The target is the HicB-like antitoxin of toxin-antitoxin system domain-containing protein.

Target sequence: MLSIYPAIFYKEDDGRYSVLFPDFDVATCGNDLNDAMNMAVECLALQLVGLKRDGDPFPVSSPVDTVDPVAYAEELGAGKPSDYFVNLISVDADEYAKLHFNKSVRKNLTIPVWLNEKALAQGINFSQVLQEALLERLGG

Starting minibinder sequence: DNKPKVLVKITKKKGKIEFFDVETGELKLTVFTSSRNILDMMPIAWDTMEEEGFELRAVILKN

The predicted pose of the binder on its target:
């Protein structure tokens, strides 16, 4: 499921961007605009994955037209910003986590022949079953 | 791939920037600044991460 949240991009004097999510009070950065966009997507995905893992609700997404970068900067103790914009960041956090946070490793395992043959006959995906079992045991 | 992955916590009222290892939870570094402006503190955190060879996961902003 796609999640969408506004993020404020403040451009630094050296060309870097600070990216802030007012609905989460979290931030990230990028060395240029493209990097900042990639980091924003990752930051949002990380926040949503963490909330889901902890059983916490997702915050209500602020409508983009209600986000005020000047007022938000004032809340952060900053003066009046001069170079900023608001962008909508969208991500499917579960899909992003599968592609980017879960590196796969190869494991060599031994199981009884009868179990292997039975599982193969049923078309069981061994990797998927192992992952599901480990996650359940670890409380995830 | 060997860069420590960090969560950065910025506490505005204290001028404090803390760098936590995301895998262990260990506090790896604390930087104090004279600024109480989060937007000024963020570039300092970015520069520190580059100097230390840290990989950023997220920044948590605290009052």
């Amino acid at each position: 499921m796609l999640s969408i949240y506004p993020a404020i991009f403040y451009k630094e004097d050296d060309g870097r961007y600070s990216v802030l999510f007012p609905d989460f009070d979290v931030a990230t950065c990028g060395n240029d605009l493209n990097d900042a966009m990639n980091m924003a997507v990752e930051c949002l995905a990380l926040q949503l994955v963490g909330l889901k893992r902890d059983g916490d609700p997702f915050p209500v997404s602020s409508p983009v037209d209600t986000v005020d970068p000047v007022a938000y900067a004032e809340e952060l103790g900053a003066g009046k910003p001069s170079d900023y914009f608001v962008n909508l960041i969208s991500v499917d956090a579960d899909e992003y986590a599968k592609l980017h946070f879960n590196k796969s490793v190869r494991k060599n395992l031994t199981i009884p022949v009868w179990l292997n043959e039975k599982a193969l006959a049923q078309g069981i995906n061994f990797s998927q079953v192992l992952q599901e079992a480990l996650l359940e045991r670890l409380g995830g | 791939d060997n860069k420590p992955k960090v969560l950065v916590k910025i506490t505005k009222k204290k001028g404090k920037i803390e760098f936590f290892d995301v895998e262990t939870g260990e506090l790896k570094l604390t930087v104090f600044t004279s600024s109480r402006n989060i937007l000024d503190m963020m570039p300092i955190a970015w520069d520190t991460m580059e100097e230390e060879g840290f990989e950023l996961r997220a920044v948590i902003l605290k009052n």

All structures and binding outcomes here are computational predictions, and none has been measured.

Trial 1 makes the binder mutation V59I. Its predicted annotation is affinity-enhancing relative to the starting design. In the binder's fourth strand, V59 packs against target A27 and shares a backbone hydrogen bond with it. Isoleucine keeps both interactions and also reaches target T28. Elsewhere, binder W46 gains packing and a hydrogen bond with target N31, and binder L56 meets target M39. Isoleucine probably fills more space while retaining the beta branching that suits a strand. This variant becomes the parent, the best design so far, on which further mutations are made.

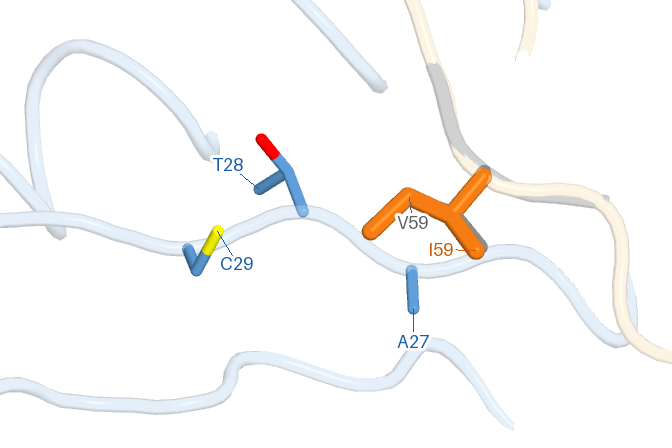
Binder V59I beside target A27, T28 and C29, with the old side chain in gray, the new one in orange and target residues in blue. Only one of the repeated predictions is pictured each time, with dashes for its possible hydrogen bonds; only those that persist from model to model count as bonds in the text.

Trial 2 combines N37S and L61E. Predicted affinity stands far below that of the parent. Binder N37, in a loop, rests against target G77 and A78. Binder L61, in the fourth strand, contacts target L20, D25, V26 and A27 and pairs its backbone with D25. The variant cannot be placed reliably on the target. A glutamate among nonpolar groups and beside an aspartate is a plausible cause, although its effect cannot be separated from that of N37S. Neither mutation is kept.

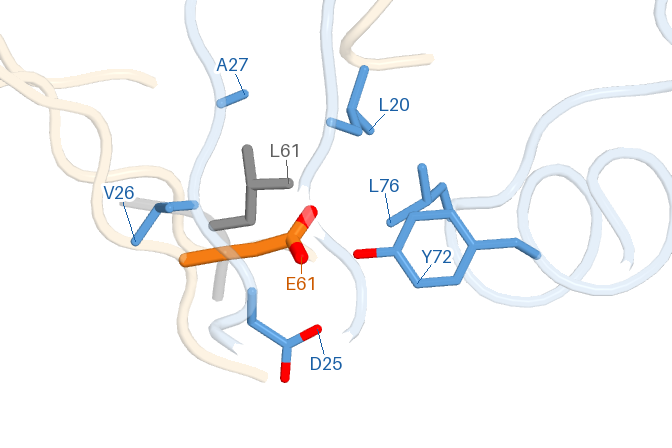
L61E, overlaid on the parent's pose, with target L20, D25, V26, A27, Y72 and L76.

Trial 3 pairs M42H with I59D. Against the target, this form is predicted to perform far worse than the parent. Binder M42 extends from the first helix to target S18, L20 and A27, while binder I59 covers target A27 and T28. With both replaced, no dependable bound arrangement emerges. Each mutation brings a polar group to the same patch, where shedding water would probably be costly, and either or both could be responsible. The parent stays.

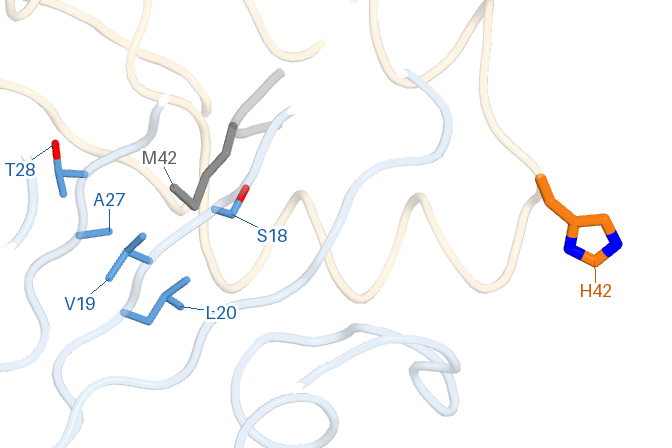
M42H, superimposed on the parent's pose, near target S18, L20 and A27.

Trial 4 introduces L39R and W46Y, both in the first helix. Carrying them, the binder is expected to interact far more weakly than the parent does. Binder L39 sits among target Y10, L20 and A78, and binder W46 lies along target R16, C29, G30 and N31. The variant's placement is too uncertain to assign new contacts. A long, charged arginine seems poorly suited to the leucine's nonpolar surroundings, but this trial does not isolate it. The pair is dropped.

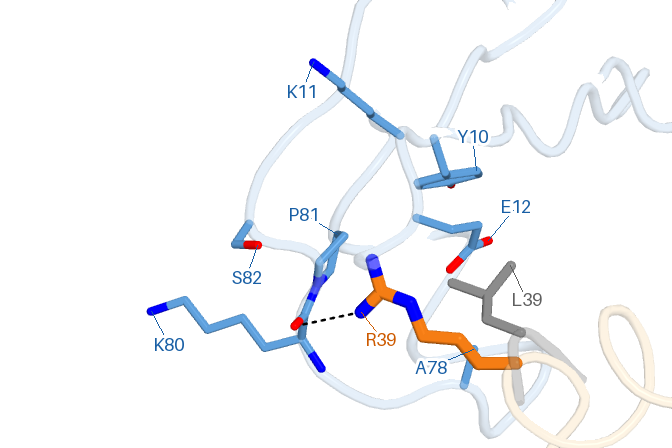
L39R with nearby target residues, including Y10, E12 and A78.

Trial 5 tests K12A with E50D. The computed annotation for the pair is strongly affinity-reducing. In the parent, loop residue K12 hydrogen-bonds to the backbone of target E75 and leans on target L76, whereas helix residue E50 only grazes target N31. The variant has no convincing binding mode. Alanine cannot supply lysine's side-chain hydrogen bond, and aspartate generally supports a helix less well than glutamate, so both changes may contribute. Neither is retained.

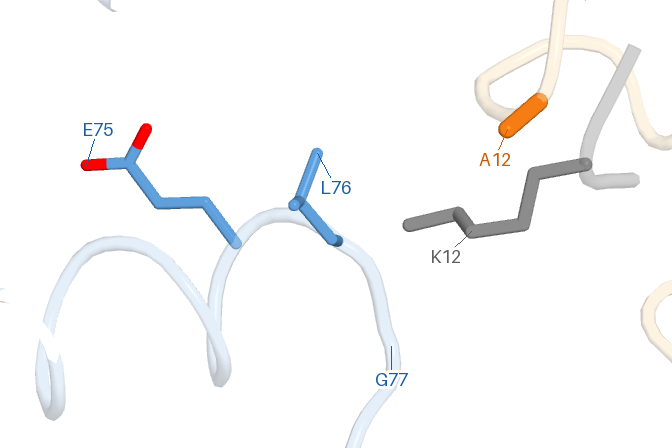
K12A, laid onto the parent's pose, beside target E75, L76 and G77.

Trial 6 makes L39I alone. Modelled affinity after this mutation falls far below the parent's. Binder L39 fits against target Y10, L20 and A78, but the isoleucine variant yields no trustworthy complex. The two side chains have the same size and similar hydrophobicity, which suggests that shape matters here. Isoleucine branches closer to the backbone and may suit either the pocket or the helix less well. Leucine stays.

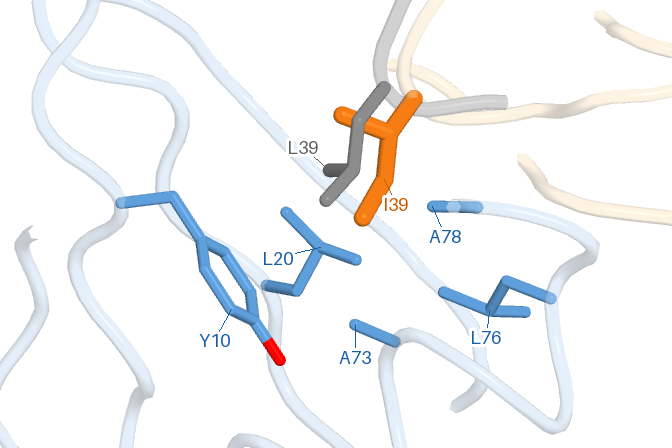
L39I among target Y10, L20, A73, L76 and A78.

Trial 7 introduces E23A in a binder loop. The E23A form is predicted to perform worse against the target than the parent. Neither the glutamate nor the alanine makes a persistent contact with the target, so the contacts do not explain this result. The binder keeps E23.

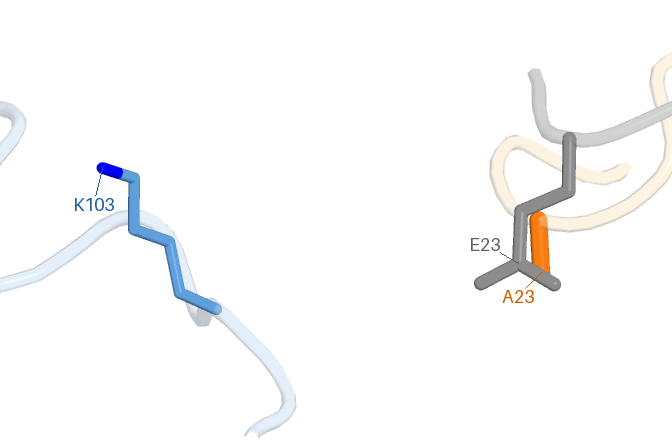
E23A shown with target K103.

Trial 8 makes R57I. With this mutation, the binder's computed interaction with the target is far weaker than the parent's. Binder R57, in the loop before the fourth strand, only brushes target C43 and L46 in the parent, and the variant cannot be positioned with confidence. Such light contacts hardly account for so large a loss. One possibility is that a branched, nonpolar side chain suits this loop poorly. The mutation is discarded.

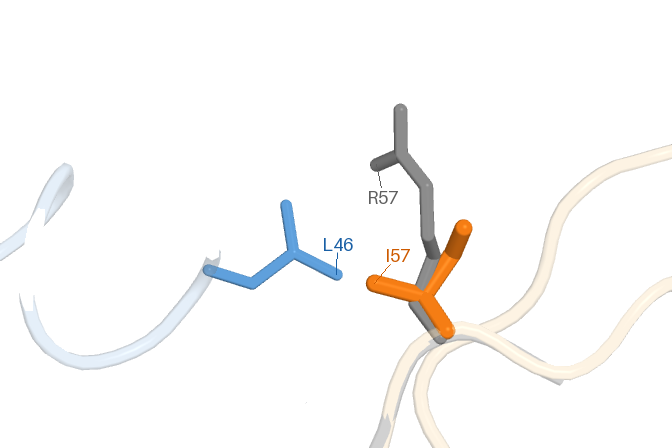
R57I beside target L46.

Trial 9 tests W46Y by itself. The predicted annotation is affinity-reducing. Like tryptophan, tyrosine packs against target R16 and C29, but it gives up contact with target G30 and N31 and hydrogen-bonds to target S18 instead of N31. The new bond apparently does not repay what is lost. Because this decline is milder than that of trial 4, L39R probably added to the damage there. The parent is unchanged.

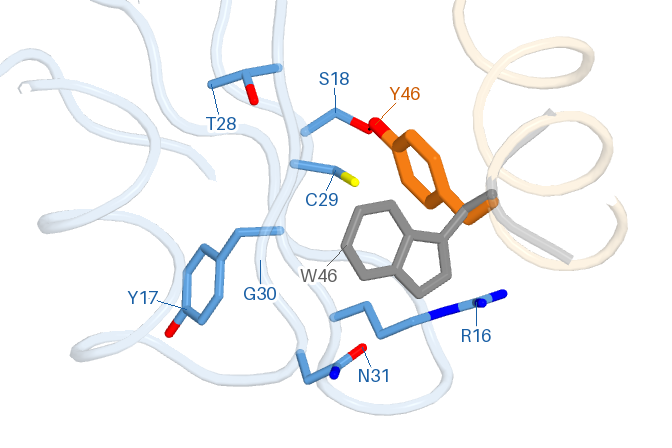
W46Y with surrounding target residues, including R16, S18, C29, G30 and N31.

Trial 10 combines W46Q and R57S. Predicted affinity stands far above that of the parent. Binder Q46 retains packing against target R16 and C29, though it lacks tryptophan's contacts with target G30 and N31. Binder S57 just skims target L46, and binder K5 gains a salt bridge with target E42. That glutamate paired with binder R57 in the starting design, so a small, neutral serine may leave it more available to the lysine. Neither mutation is tested alone, and the gain belongs to the pair. Both join V59I in the new parent.

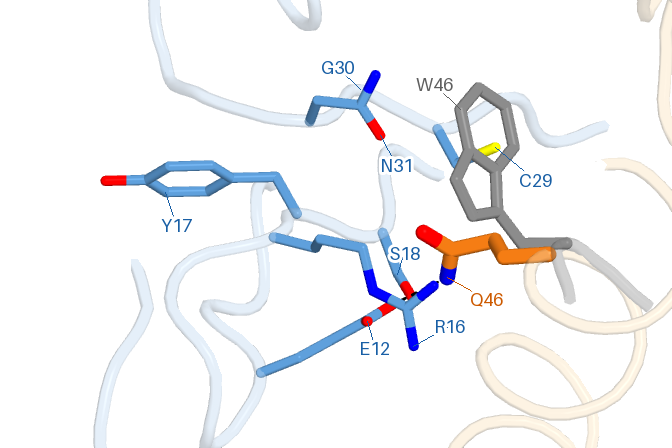
W46Q near target E12, R16, S18, C29, G30 and N31.

Trial 11 pairs K5Q with R36E. Against the target, this form is expected to fare far worse than the parent. At binder loop position 5, the salt bridge with target E42 dwindles to a glancing contact. Binder position 36, also in a loop, remains at the fringe of target L76 and G77 with either side chain. Losing the salt bridge is the more visible explanation, but the charge reversal at position 36 could also act over a distance. Neither mutation is carried forward.

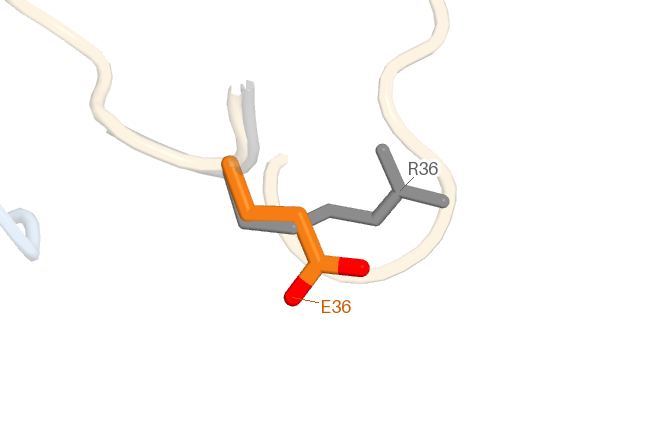
R36E on the binder, with no target residue close enough to be drawn.

Trial 12 makes M42I in the first helix. Carrying it, the binder forms a modelled interaction that is stronger than the parent's. In the parent, methionine contacts target S18 and A27, whereas isoleucine contacts target S18 and L20. In addition, binder L39 now reaches target L76, and binder Q46 hydrogen-bonds to target N31. The compact nonpolar side chain may let the helix settle more closely along the target. M42I is added to the parent.

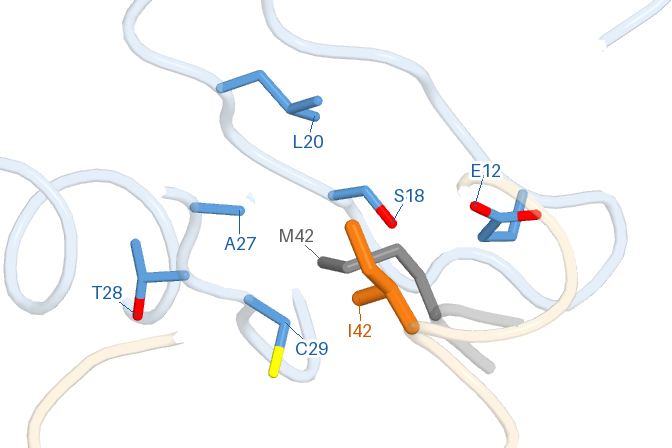
M42I with nearby target residues, including S18, L20 and A27.

Trial 13 introduces L61F. Its computed annotation is affinity-reducing. Binder L61 packs against target D25, V26 and A27 and makes a backbone hydrogen bond with D25. Phenylalanine reaches target L20 and L76 but loses that bond and the A27 contact. Binder K12 and I38 also lose their hydrogen bonds to target E75 and L76, respectively, and binder N37 parts from target G77. The bulky ring probably disturbs both the strand pairing and the neighboring patch, so leucine is retained.

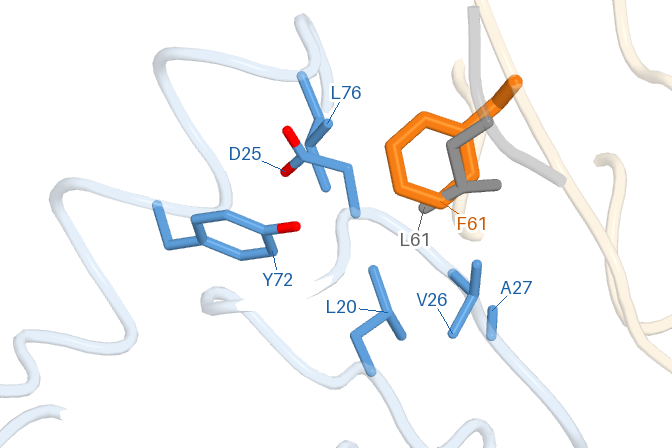
L61F among target L20, D25, V26, A27, Y72 and L76.

Trial 14 combines I42L and A58L. Expected affinity after these mutations lies below the parent's. Binder L42 keeps the contacts with target S18 and L20 and adds target A27. In the fourth strand, binder A58 makes only faint contact with target A27, C43 and Q47, while L58 packs against target V26 and L46. The added packing does not explain the decline, and neither mutation can be singled out. Both are set aside.

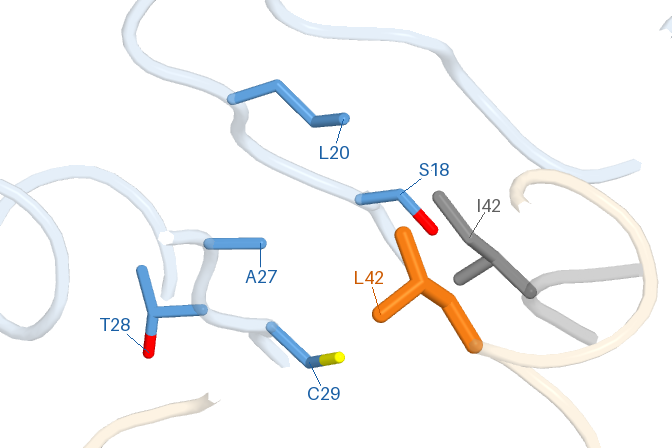
I42L beside target S18, L20, A27, T28 and C29.

Trial 15 makes K12P. The K12P form is predicted to perform less well against the target than the parent. Proline loses this binder loop's hydrogen bond to the backbone of target E75 and only grazes target L76. The effect spreads: binder N37 leaves target G77, binder I38 loses its backbone bond to target L76, and binder L39 no longer packs against that leucine. Lysine may help secure this whole patch, although proline could also reshape the loop. The binder keeps K12.

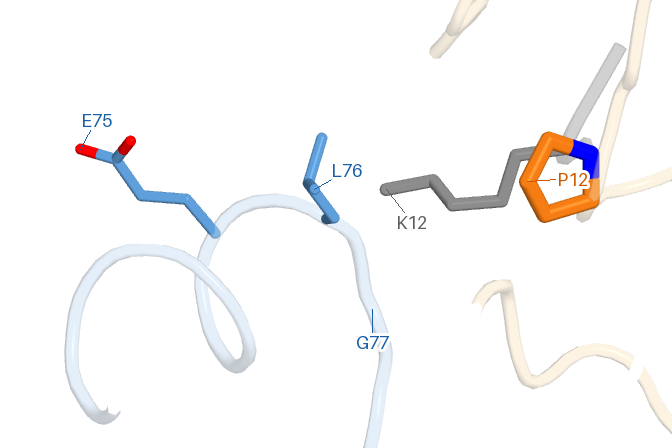
K12P next to target E75, L76 and G77.

Trial 16 pairs I38V with I42L, both in the first helix. With them, the binder's predicted interaction is weaker than the parent's. Binder V38 preserves both the packing and the backbone bond with target L76. Binder L42 keeps target L20 but trades target S18 for A27, and binder I59 loses contact with target T28. Both variants containing I42L fall short, which hints at a preference for isoleucine, but each has a second mutation that could be responsible. The parent stays.

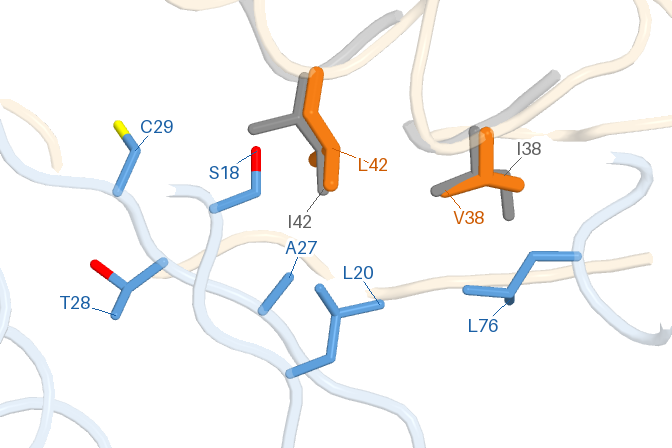
I42L and I38V with target S18, L20, A27, T28, C29 and L76.

Trial 17 tests L61A. The predicted annotation is strongly affinity-reducing. Leucine spans target D25, V26 and A27, whereas alanine scarcely reaches D25 and loses the backbone bond to it. Binder I42 gains contact with target C29, but the links from binder K12, N37 and I38 to target E75, G77 and L76, respectively, are disrupted as they were with L61F. Since both a larger and a smaller side chain do this, leucine seems to provide the size that seats the strand and the adjacent patch together. L61A is not kept.

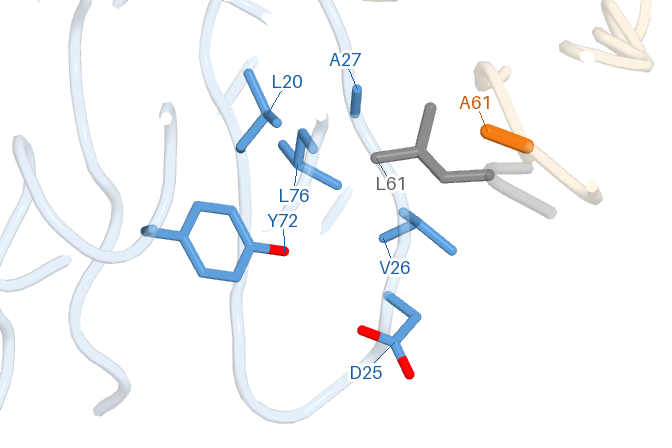
L61A shown with target L20, D25, V26, A27, Y72 and L76.

The best design overall is the one from trial 12. It carries M42I, W46Q, R57S and V59I, has a confidently modelled interface, and is predicted to bind far better than the starting design.

Final sequence: DNKPKVLVKITKKKGKIEFFDVETGELKLTVFTSSRNILDMIPIAQDTMEEEGFELSAIILKN

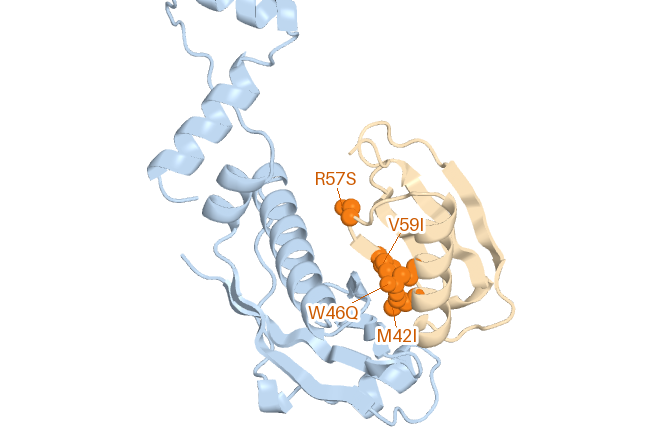
The whole final complex, with the target in pale blue, the binder in pale orange and the side chains that differ from the start as orange spheres.

The predictions favor a binder that pairs a strand with target D25 to A27 and covers the neighboring surface with closely fitted aliphatic side chains. On that binder strand, they prefer isoleucine at 59, against target A27 and T28, and leucine at 61. On the binder helix, they prefer leucine at 39, among target Y10, L20, L76 and A78, and isoleucine at 42, against target S18 and L20.

Polar interactions surround this core. Binder K12 and the backbone of binder I38 hydrogen-bond to target E75 and L76, while binder K5 and D47 form salt bridges with target E42 and R16, respectively. Glutamine at binder position 46 and serine at 57 are favored as a pair.

The predictions argue against charged or polar replacements in the binder's nonpolar patch and against removing its lysines at 5 and 12, although much of that evidence comes from paired mutations. Single mutations more directly disfavor isoleucine at 39 or 57, tyrosine at 46, proline at 12, alanine at 23, and either phenylalanine or alanine at 61. Against this target, predicted binding depends on the size and branching of each side chain, and extra hydrophobic contact alone is not enough.